Biochemist: One arginine stands out at this site, because it faces another arginine on the antibody. The target is a transcriptional repressor from Paenibacillus, possibly just one domain of it: MAQSDLNQALQHIRSKNIPLTPQRYALLEYLYTRDSYTTVKDICDALNERYPHINATSVYSSLHVFKQLGLVRELAVNDTFLRYEAAICS

The starting binder is an antibody Fv, numbered sequentially along each chain: VH: QVQLVQSGAEVKKPGSSVKVSCKASGGNFDISEISWVRQAPGQGLEWMGRINTKRDKANYAQKFQGRVTITADKSTSTAYMELSSLRSEDTAVYYCARDNVETDSSGNEVFELVWGQGTAVTVSS VL: DIQMTQSPSSLSASVGDRVTITCRASQSIRHSLSWYQQKPGKAPKLLIYAASFLASGVPSRFSGSGSGTDFTLTITSLQPEDFATYYCQQTGLILDTFGQGTKVEIK

Computed backbone of the complex, before any changes:
């Protein structure tokens, strides 16, 4: 199921003829292989092992693109903090 | 523009060590990853290891564990690969490589893999 | 370490031919697979990343497909400049691994 949802997300990006960097793929993979929503801080911590240049700004930029494509859902836990999760579920 | 410039060719005797340098210009070396790949004459590409300069942590392919040391000097923006206990089978061209991500005029991310020019190491008696 | 097995080891083809090269991972790497082209005396050139996304400046005759353990590089109309050796590389773990390479010779 998670692999199938990730495949569908990637096919959606490809159908739009949109480039996807390895770092943005890693972000998408991270969200689609989790059981729960997460934070930008957790995303940065997880991705910095392989991609040390990733920071909060780059993660927000990528999440914005994915949200506009319908691939990521943004959740407001309260007025102060946002959470993110994969939007495609089968 | 990110560039990687490697040290010059070396001739070494069996049992000795070699240390190849890889100087980075452009980008931010302090938050980078540098990979090392070698290629023996007529052979394929062989991944040796990578250093994460932000965490100052290297990871090595199992084949080289115990013989290779990858380090970085942030003050000179230079990564190093040292291979010890050299054998004739270690004769190869050694490359460093680094991810480069740029933003184009439209705000899109563009990915490039930057390679050093390669360092020929010959191990012979 | 993950093993990557390419097939075939070499092939000969004519200009205009469709060429297919395969790569198999010893365990699932999802989509974390890159393809490289290397010409003699030169550093490798990235063609494909994330299994199917073309790198900047790469001609559209190149395409990649697959996920999990089985991956394919396709050249739909072979050109004289495509004479080279091609490598897959898994990038899905902290340690990377190359396939052994596929030499493409122009008849």
């Amino acid at each position: 199921m998670a692999q199938s949802d990730l495949n569908q997300a990637l096919q959606h990006i490809r159908s739009k003829n949109i480039p996807l960097t390895p770092q943005r793929y890693a972000l998408l993979e991270y969200l689609y292989t989790r059981d729960s929503y997460t934070t930008v801080k957790d995303i940065c911590d997880a991705l910095n092992e392989r991609y040390p240049h990733i920071n909060a700004t780059s993660v927000y930029s990528s999440l914005h693109v994915f949200k506009q494509l319908g691939l990521v859902r943004e959740l407001a836990v309260n007025d102060t903090f946002l959470r993110y999760e994969a939007a495609i579920c089968s | 523009q990110v560039q990687l410039v490697q040290s010059g060719a070396e001739v070494k005797k069996p049992g000795s060590s070699v240390k190849v340098s890889c100087k980075a210009s452009g980008g931010n070396f302090d938050i980078s990853e540098i990979s090392w790949v070698r290629q023996a004459p007529g052979q394929g590409l062989e991944w040796m290891g990578r250093i994460n300069t932000k965490r100052d942590k290297a990871n090595y392919a199992q084949k080289f564990q115990g013989r290779v040391t990858i380090t970085a000097d942030k003050s000179t923006s230079t990564a190093y690969m040292e291979l010890s206990s050299l054998r004739s089978e270690d004769t190869a061209v050694y490359y460093c490589a680094r991810d480069n991500v740029e933003t184009d005029s439209s705000g899109n991310e563009v990915f490039e893999l930057v390679w050093g020019q390669g360092t020929a190491v010959t191990v012979s008696s | 370490d993950i093993q990557m097995t390419q097939s075939p080891s070499s092939l000969s083809a004519s200009v205009g031919d469709r060429v297919t090269i395969t790569c198999r991972a010893s365990q699932s790497i999802r989509h974390s697979l890159s393809w490289y082209q290397q010409k003699p005396g030169k550093a490798p050139k990235l063609l494909i990343y994330a299994a199917s996304f073309l790198a900047s400046g790469v001609p559209s005759r190149f395409s990649g497909s697959g996920s999990g353990t089985d991956f394919t590089l396709t050249i739909t109309s072979l050109q004289p400049e495509d004479f080279a050796t091609y490598y897959c590389q898994q990038t899905g773990l902290i340690l990377d691994t190359f396939g052994q390479g596929t030499k493409v010779e122009i008849k």

Structural biologist: All the structures and binding effects here are computed, and none is a laboratory measurement. Each mutant is built on the baseline, the best design so far, and compared with it.

Biochemist: What does heavy-chain N52->D / light-chain F53->G do?

Structural biologist: Predicted affinity is much lower. In the baseline, N52 in CDR-H2 hydrogen-bonds to the backbone of target N48 and E49, while F53 in CDR-L2 rests against target L10, I13, R14 and L20. Aspartate lacks the amide donor and glycine removes the ring, but the mutant cannot be placed reliably, and either could be responsible.

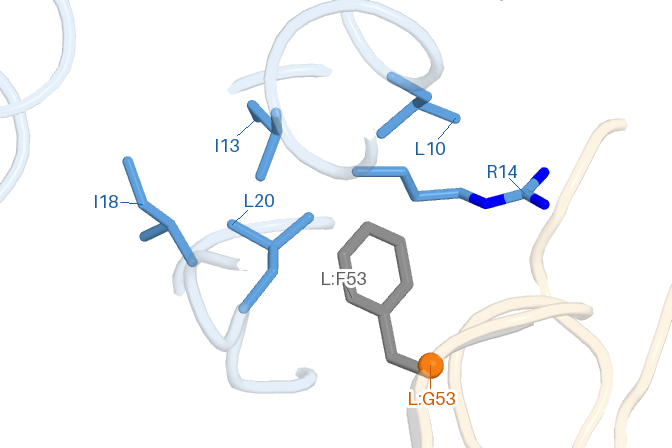
Light-chain F53->G is overlaid on the baseline pose, with the old side chain gray, the new residue orange, and target L10, I13, R14, I18 and L20 blue. In every panel, a dashed line is a polar contact in that particular model; the text follows the consensus of the predictions, so the two can differ.

Biochemist: And heavy-chain R55->H / V101->L?

Structural biologist: It has lower predicted affinity. R55 lies along target N48 and E49 and bonds to the D45 backbone, whereas histidine only grazes N48. In CDR-H3, residue 101 shifts from target Q23 to T21.

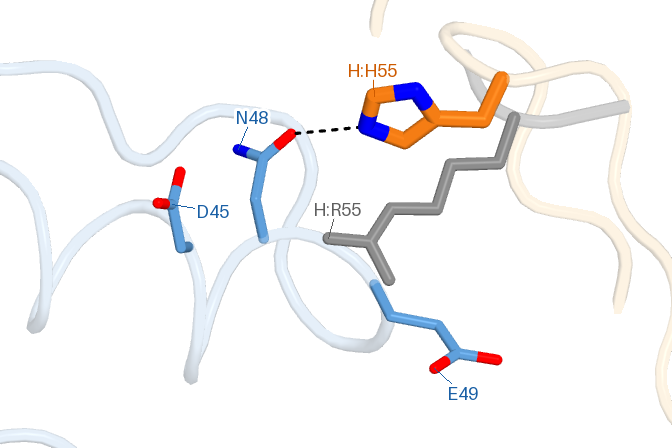
Heavy-chain R55->H is shown with target D45, N48 and E49.

Biochemist: What about heavy-chain V101->T / V110->I?

Structural biologist: Predicted affinity is lower. Threonine gains a hydrogen bond to target Q23, and residue 110 still only brushes T21. Elsewhere, heavy-chain R55 loses its backbone bond. The new bond may not repay the cost of taking a hydroxyl out of water.

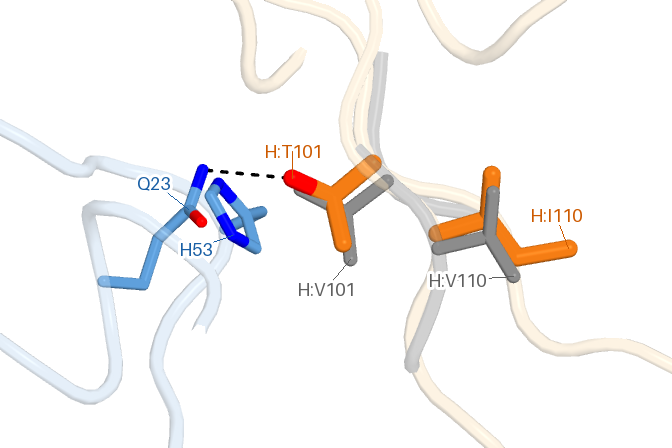
Heavy-chain V101->T / V110->I is shown with target Q23 and H53.

Biochemist: How does heavy-chain R50->Q / light-chain H31->M fare?

Structural biologist: Its predicted affinity is far lower. Heavy-chain R50 is the arginine lying against target R50, and glutamine removes that packing along with the like charge. Methionine in CDR-L1 keeps target L10 and Y25 but loses L6 and the hydrogen bond to N7. Any relief of repulsion seems outweighed.

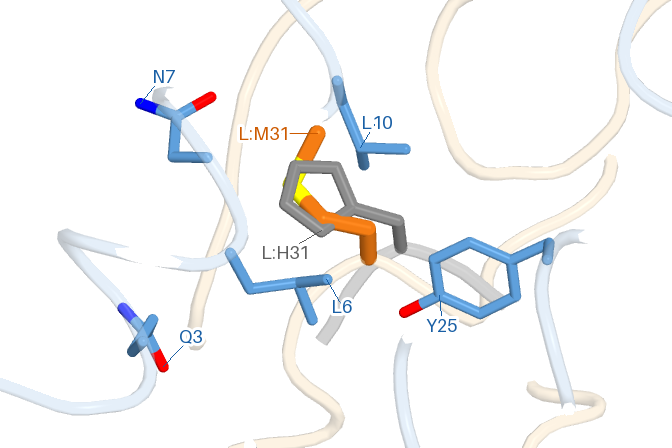
Light-chain H31->M is shown with target Q3, L6, N7, L10 and Y25.

Biochemist: And heavy-chain E33->L / light-chain S32->T?

Structural biologist: That lowers predicted affinity. Leucine in CDR-H1 touches target R50 and P52 but cannot form glutamate's salt bridge to that arginine. Light-chain residue 32 stays marginal, and heavy-chain E109 loses its bond to target T21, so several causes are possible.

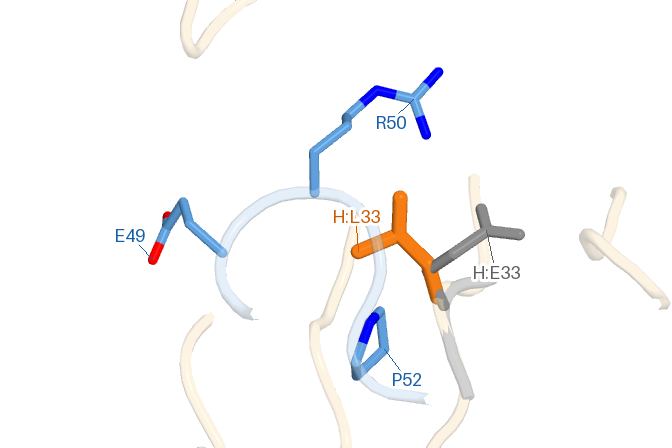
Heavy-chain E33->L is shown with target E49, R50 and P52.

Biochemist: What happens with heavy-chain R50->D / K54->Y?

Structural biologist: Predicted affinity is much lower, and no dependable binding mode emerges. An acid opposite target R50 looks attractive, but aspartate may be too short to replace arginine's packing. The mutant also gives up a lysine that bonds to target N48 and leans on P52.

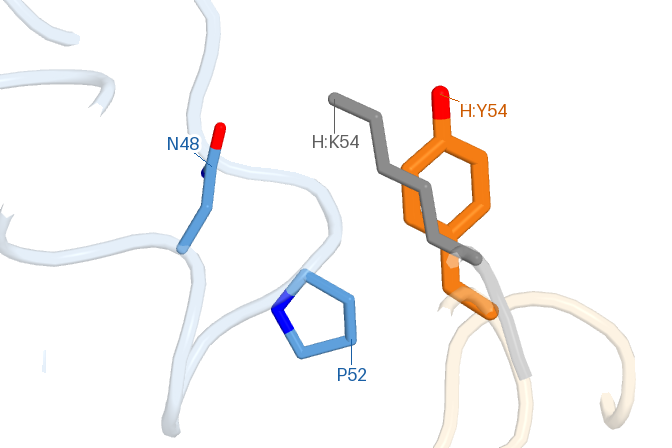
Heavy-chain K54->Y is shown with target N48 and P52.

Biochemist: And heavy-chain D99->S / light-chain I94->R?

Structural biologist: Predicted affinity is about the same, so the baseline stays. Serine loses the salt bridge to target R50, while arginine in CDR-L3 adds one to E49. The two may cancel, or both may matter little.

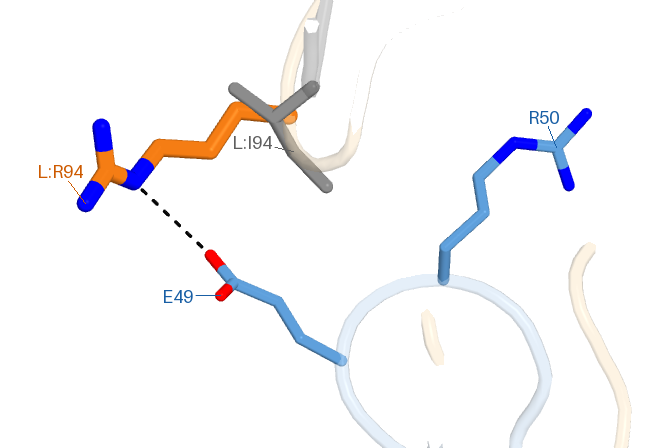
Light-chain I94->R is shown with target E49 and R50.

Biochemist: What of heavy-chain N52->S / F111->Y?

Structural biologist: Predicted affinity is far lower, with no trustworthy structure to inspect. Serine may not reach the backbone that N52 holds, and tyrosine adds a hydroxyl where F111 fits against target T21, P22 and Q23.

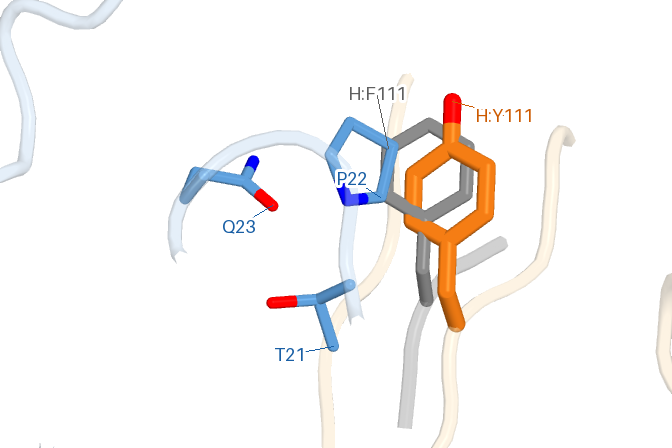
Heavy-chain F111->Y is shown with target T21, P22 and Q23.

Biochemist: And heavy-chain R55->L / light-chain T91->V?

Structural biologist: Predicted affinity is higher, and both mutations enter the baseline. Leucine gives up the bond to target D45 and only skims N48 and E49, while valine comes just within reach of target R50 and Y51. The gain may be indirect: heavy-chain K57 now lies against target E49, heavy-chain N59 hydrogen-bonds to it, and light-chain L93 meets target R50.

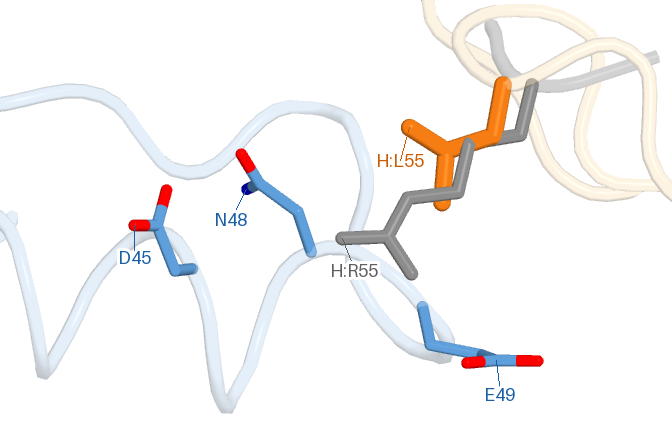
Heavy-chain R55->L is shown with target D45, N48 and E49.

Biochemist: How about heavy-chain S32->Y / E33->I?

Structural biologist: There is little change in predicted affinity, and neither is kept. Residue 32 remains at the fringe of target P52. Isoleucine preserves the packing against target R50 and P52 without the salt bridge, which suggests that this bridge is dispensable.

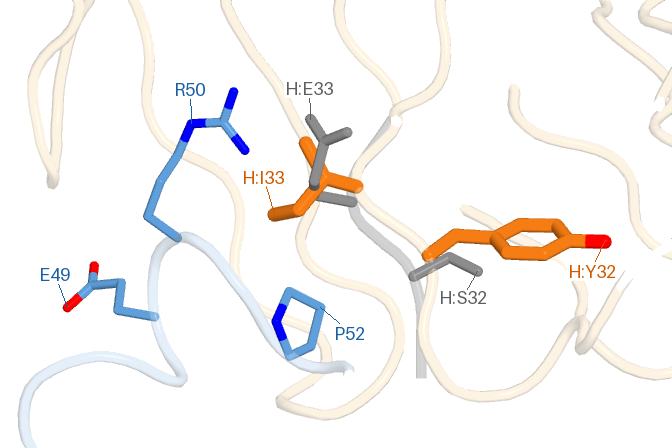
Heavy-chain S32->Y / E33->I is shown with target E49, R50 and P52.

Biochemist: And heavy-chain N52->Y / light-chain H31->S?

Structural biologist: This gives much lower predicted affinity and an uncertain placement. Tyrosine may be too bulky where N52 meets the target backbone. Serine is much smaller than H31, which spans target L6, N7, L10 and Y25, so this pair alone cannot assign the loss.

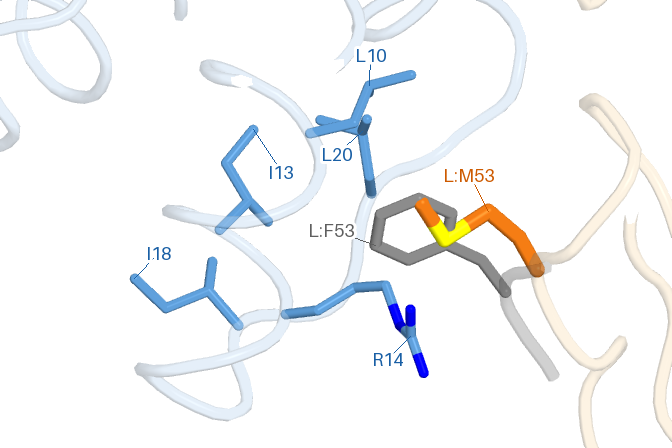
Light-chain F53->M is shown with target L10, I13, R14, I18 and L20.

Biochemist: That pair comes after heavy-chain I31->V / light-chain F53->M, on the same baseline. How does that earlier mutant fare?

Structural biologist: Its predicted affinity is far lower. Valine keeps target H53 and adds P52, but methionine retains only L20 of the ring's partners, and light-chain S52 loses target R14. Uncovering that largely hydrophobic patch is the likelier cause.

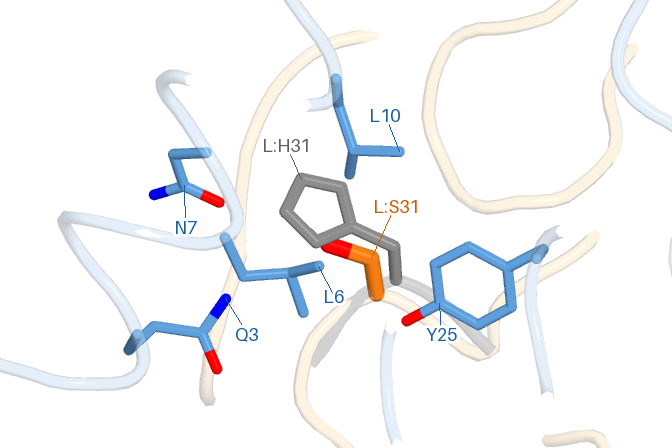
Light-chain H31->S is shown with target Q3, L6, N7, L10 and Y25.

Biochemist: What does heavy-chain E33->A / light-chain H31->S do?

Structural biologist: It has higher predicted affinity and becomes the baseline. Alanine keeps target P52 but leaves R50. Serine keeps the packing and backbone hydrogen bond with target Y25 while releasing L6, N7 and L10, and light-chain S67 takes over bonding to N7. Smaller side chains may let their neighbours settle. Since serine is tolerated here, heavy-chain N52->Y probably explains the loss when those two are paired.

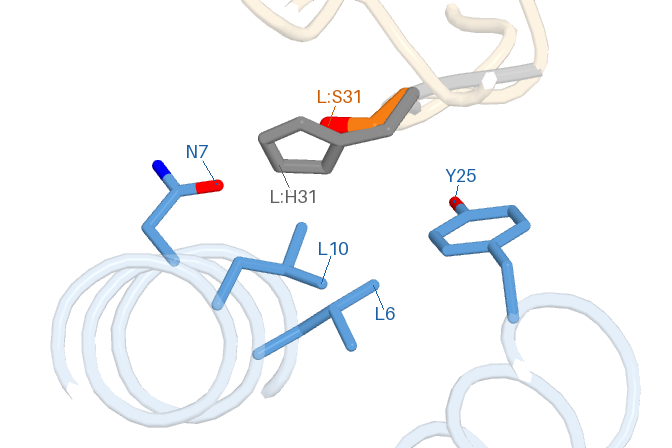
Light-chain H31->S is shown with target L6, N7, L10 and Y25.

Biochemist: And heavy-chain R50->S / light-chain S52->D?

Structural biologist: Predicted affinity is lower. Aspartate gains a salt bridge to target R14, but serine leaves target R50, and heavy-chain K57 and N59 and light-chain I94 all lose E49. The heavy-chain arginine may help organize this region.

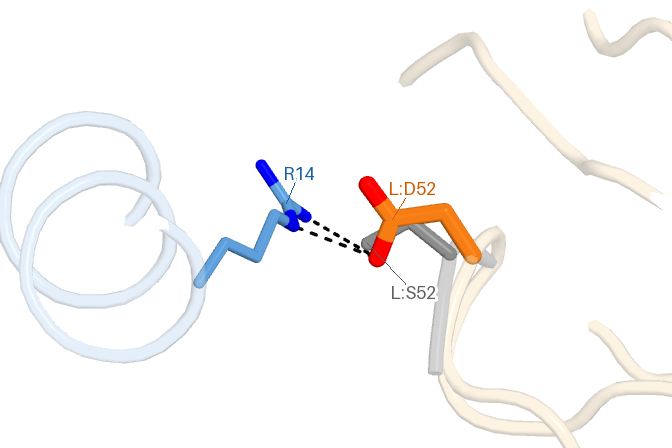
Light-chain S52->D is shown with target R14.

Biochemist: What about heavy-chain N52->K / light-chain V91->L?

Structural biologist: The prediction is for much lower affinity. Lysine still touches target P52 but loses the backbone bonds, and heavy-chain K54, K57 and N59 lose their hold on target N48 or E49. Leucine loses only a glancing contact with target Y51, so position 52 is the stronger suspect.

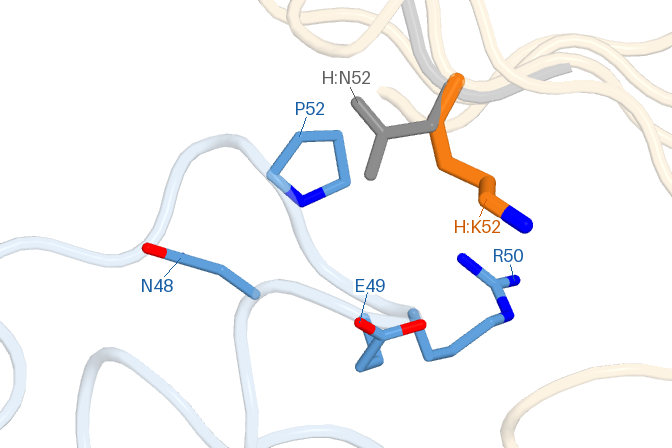
Heavy-chain N52->K is shown with target N48, E49, R50 and P52.

Biochemist: And heavy-chain K54->R / light-chain R30->L?

Structural biologist: Predicted affinity is essentially unchanged, and the baseline stands. Arginine keeps target N48 and adds bonds to the backbone of P52 and I54. Leucine preserves packing against target Q3, L6 and E29 but forfeits the E29 salt bridge, perhaps offsetting that gain.

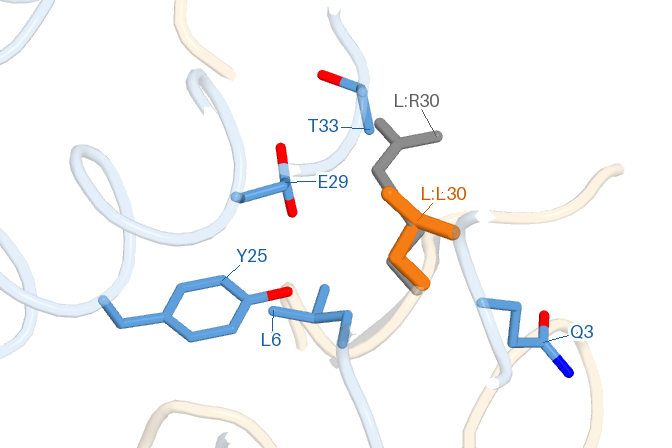
Light-chain R30->L is shown with target Q3, L6, Y25, E29 and T33.

Biochemist: How does heavy-chain E109->Q / light-chain I94->Y fare?

Structural biologist: It is about level in predicted affinity and is not kept. Glutamine loses the salt bridge to target R24 and the bond to Q23, while tyrosine lies against E49 as isoleucine does. The contacts do not explain why this costs so little.

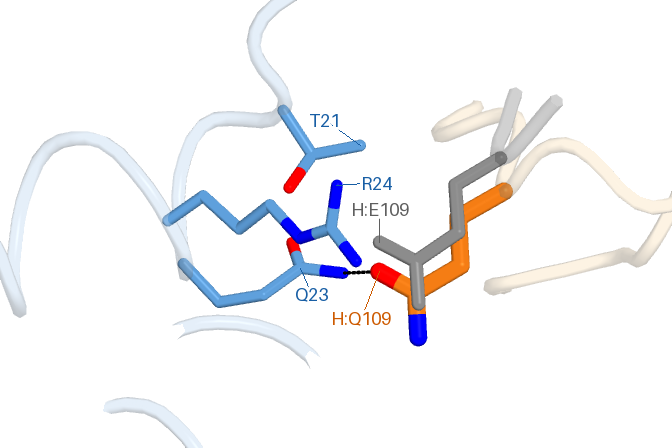
Heavy-chain E109->Q is shown with target T21, Q23 and R24.

Biochemist: Which design is best overall?

Structural biologist: The one carrying heavy-chain E33->A / R55->L and light-chain H31->S / T91->V. Its predicted affinity is much higher than that of the starting design, and its interface is modelled with confidence. Its sequence is: VH: QVQLVQSGAEVKKPGSSVKVSCKASGGNFDISAISWVRQAPGQGLEWMGRINTKLDKANYAQKFQGRVTITADKSTSTAYMELSSLRSEDTAVYYCARDNVETDSSGNEVFELVWGQGTAVTVSS VL: DIQMTQSPSSLSASVGDRVTITCRASQSIRSSLSWYQQKPGKAPKLLIYAASFLASGVPSRFSGSGSGTDFTLTITSLQPEDFATYYCQQVGLILDTFGQGTKVEIK

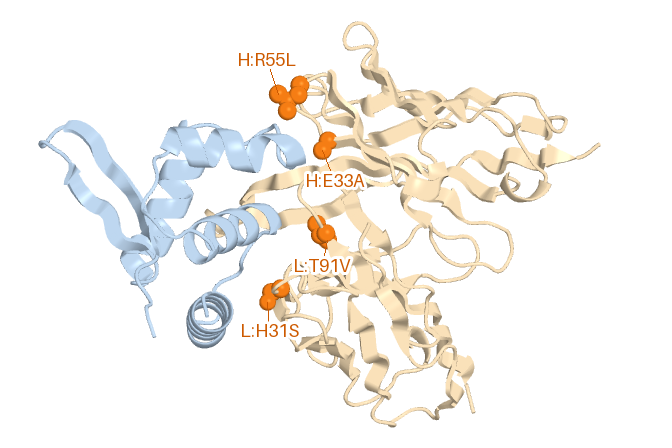
The whole final complex shows the target in pale blue and the binder in pale orange, with side chains that differ from the start as orange spheres.

Biochemist: So what does this target want from a binder?

Structural biologist: Every mutation comes paired, so individual roles are inferred, but the predictions favor two anchors. One is a compact amide at heavy-chain 52, bonded to the backbone of target N48 and E49. The other is an aromatic ring at light-chain 53, covering target L10, I13, R14 and L20. Every mutant replacing either has much lower predicted affinity.

They also favor keeping heavy-chain R50 against target R50 despite the like charge, with a long hydrogen-bond donor at heavy-chain 54 and with heavy-chain K57 and N59 engaging target E49. Between the anchors, the rings of heavy-chain F111 and light-chain Y49 cover target P22. Small residues at heavy-chain 33 and light-chain 31 are favored together, as are leucine at heavy-chain 55 and valine at light-chain 91.

The predictions argue against trading an anchor or established packing for a promising charge pair. Several salt bridges disappear with little net predicted cost, and adding one does not reliably give higher predicted affinity.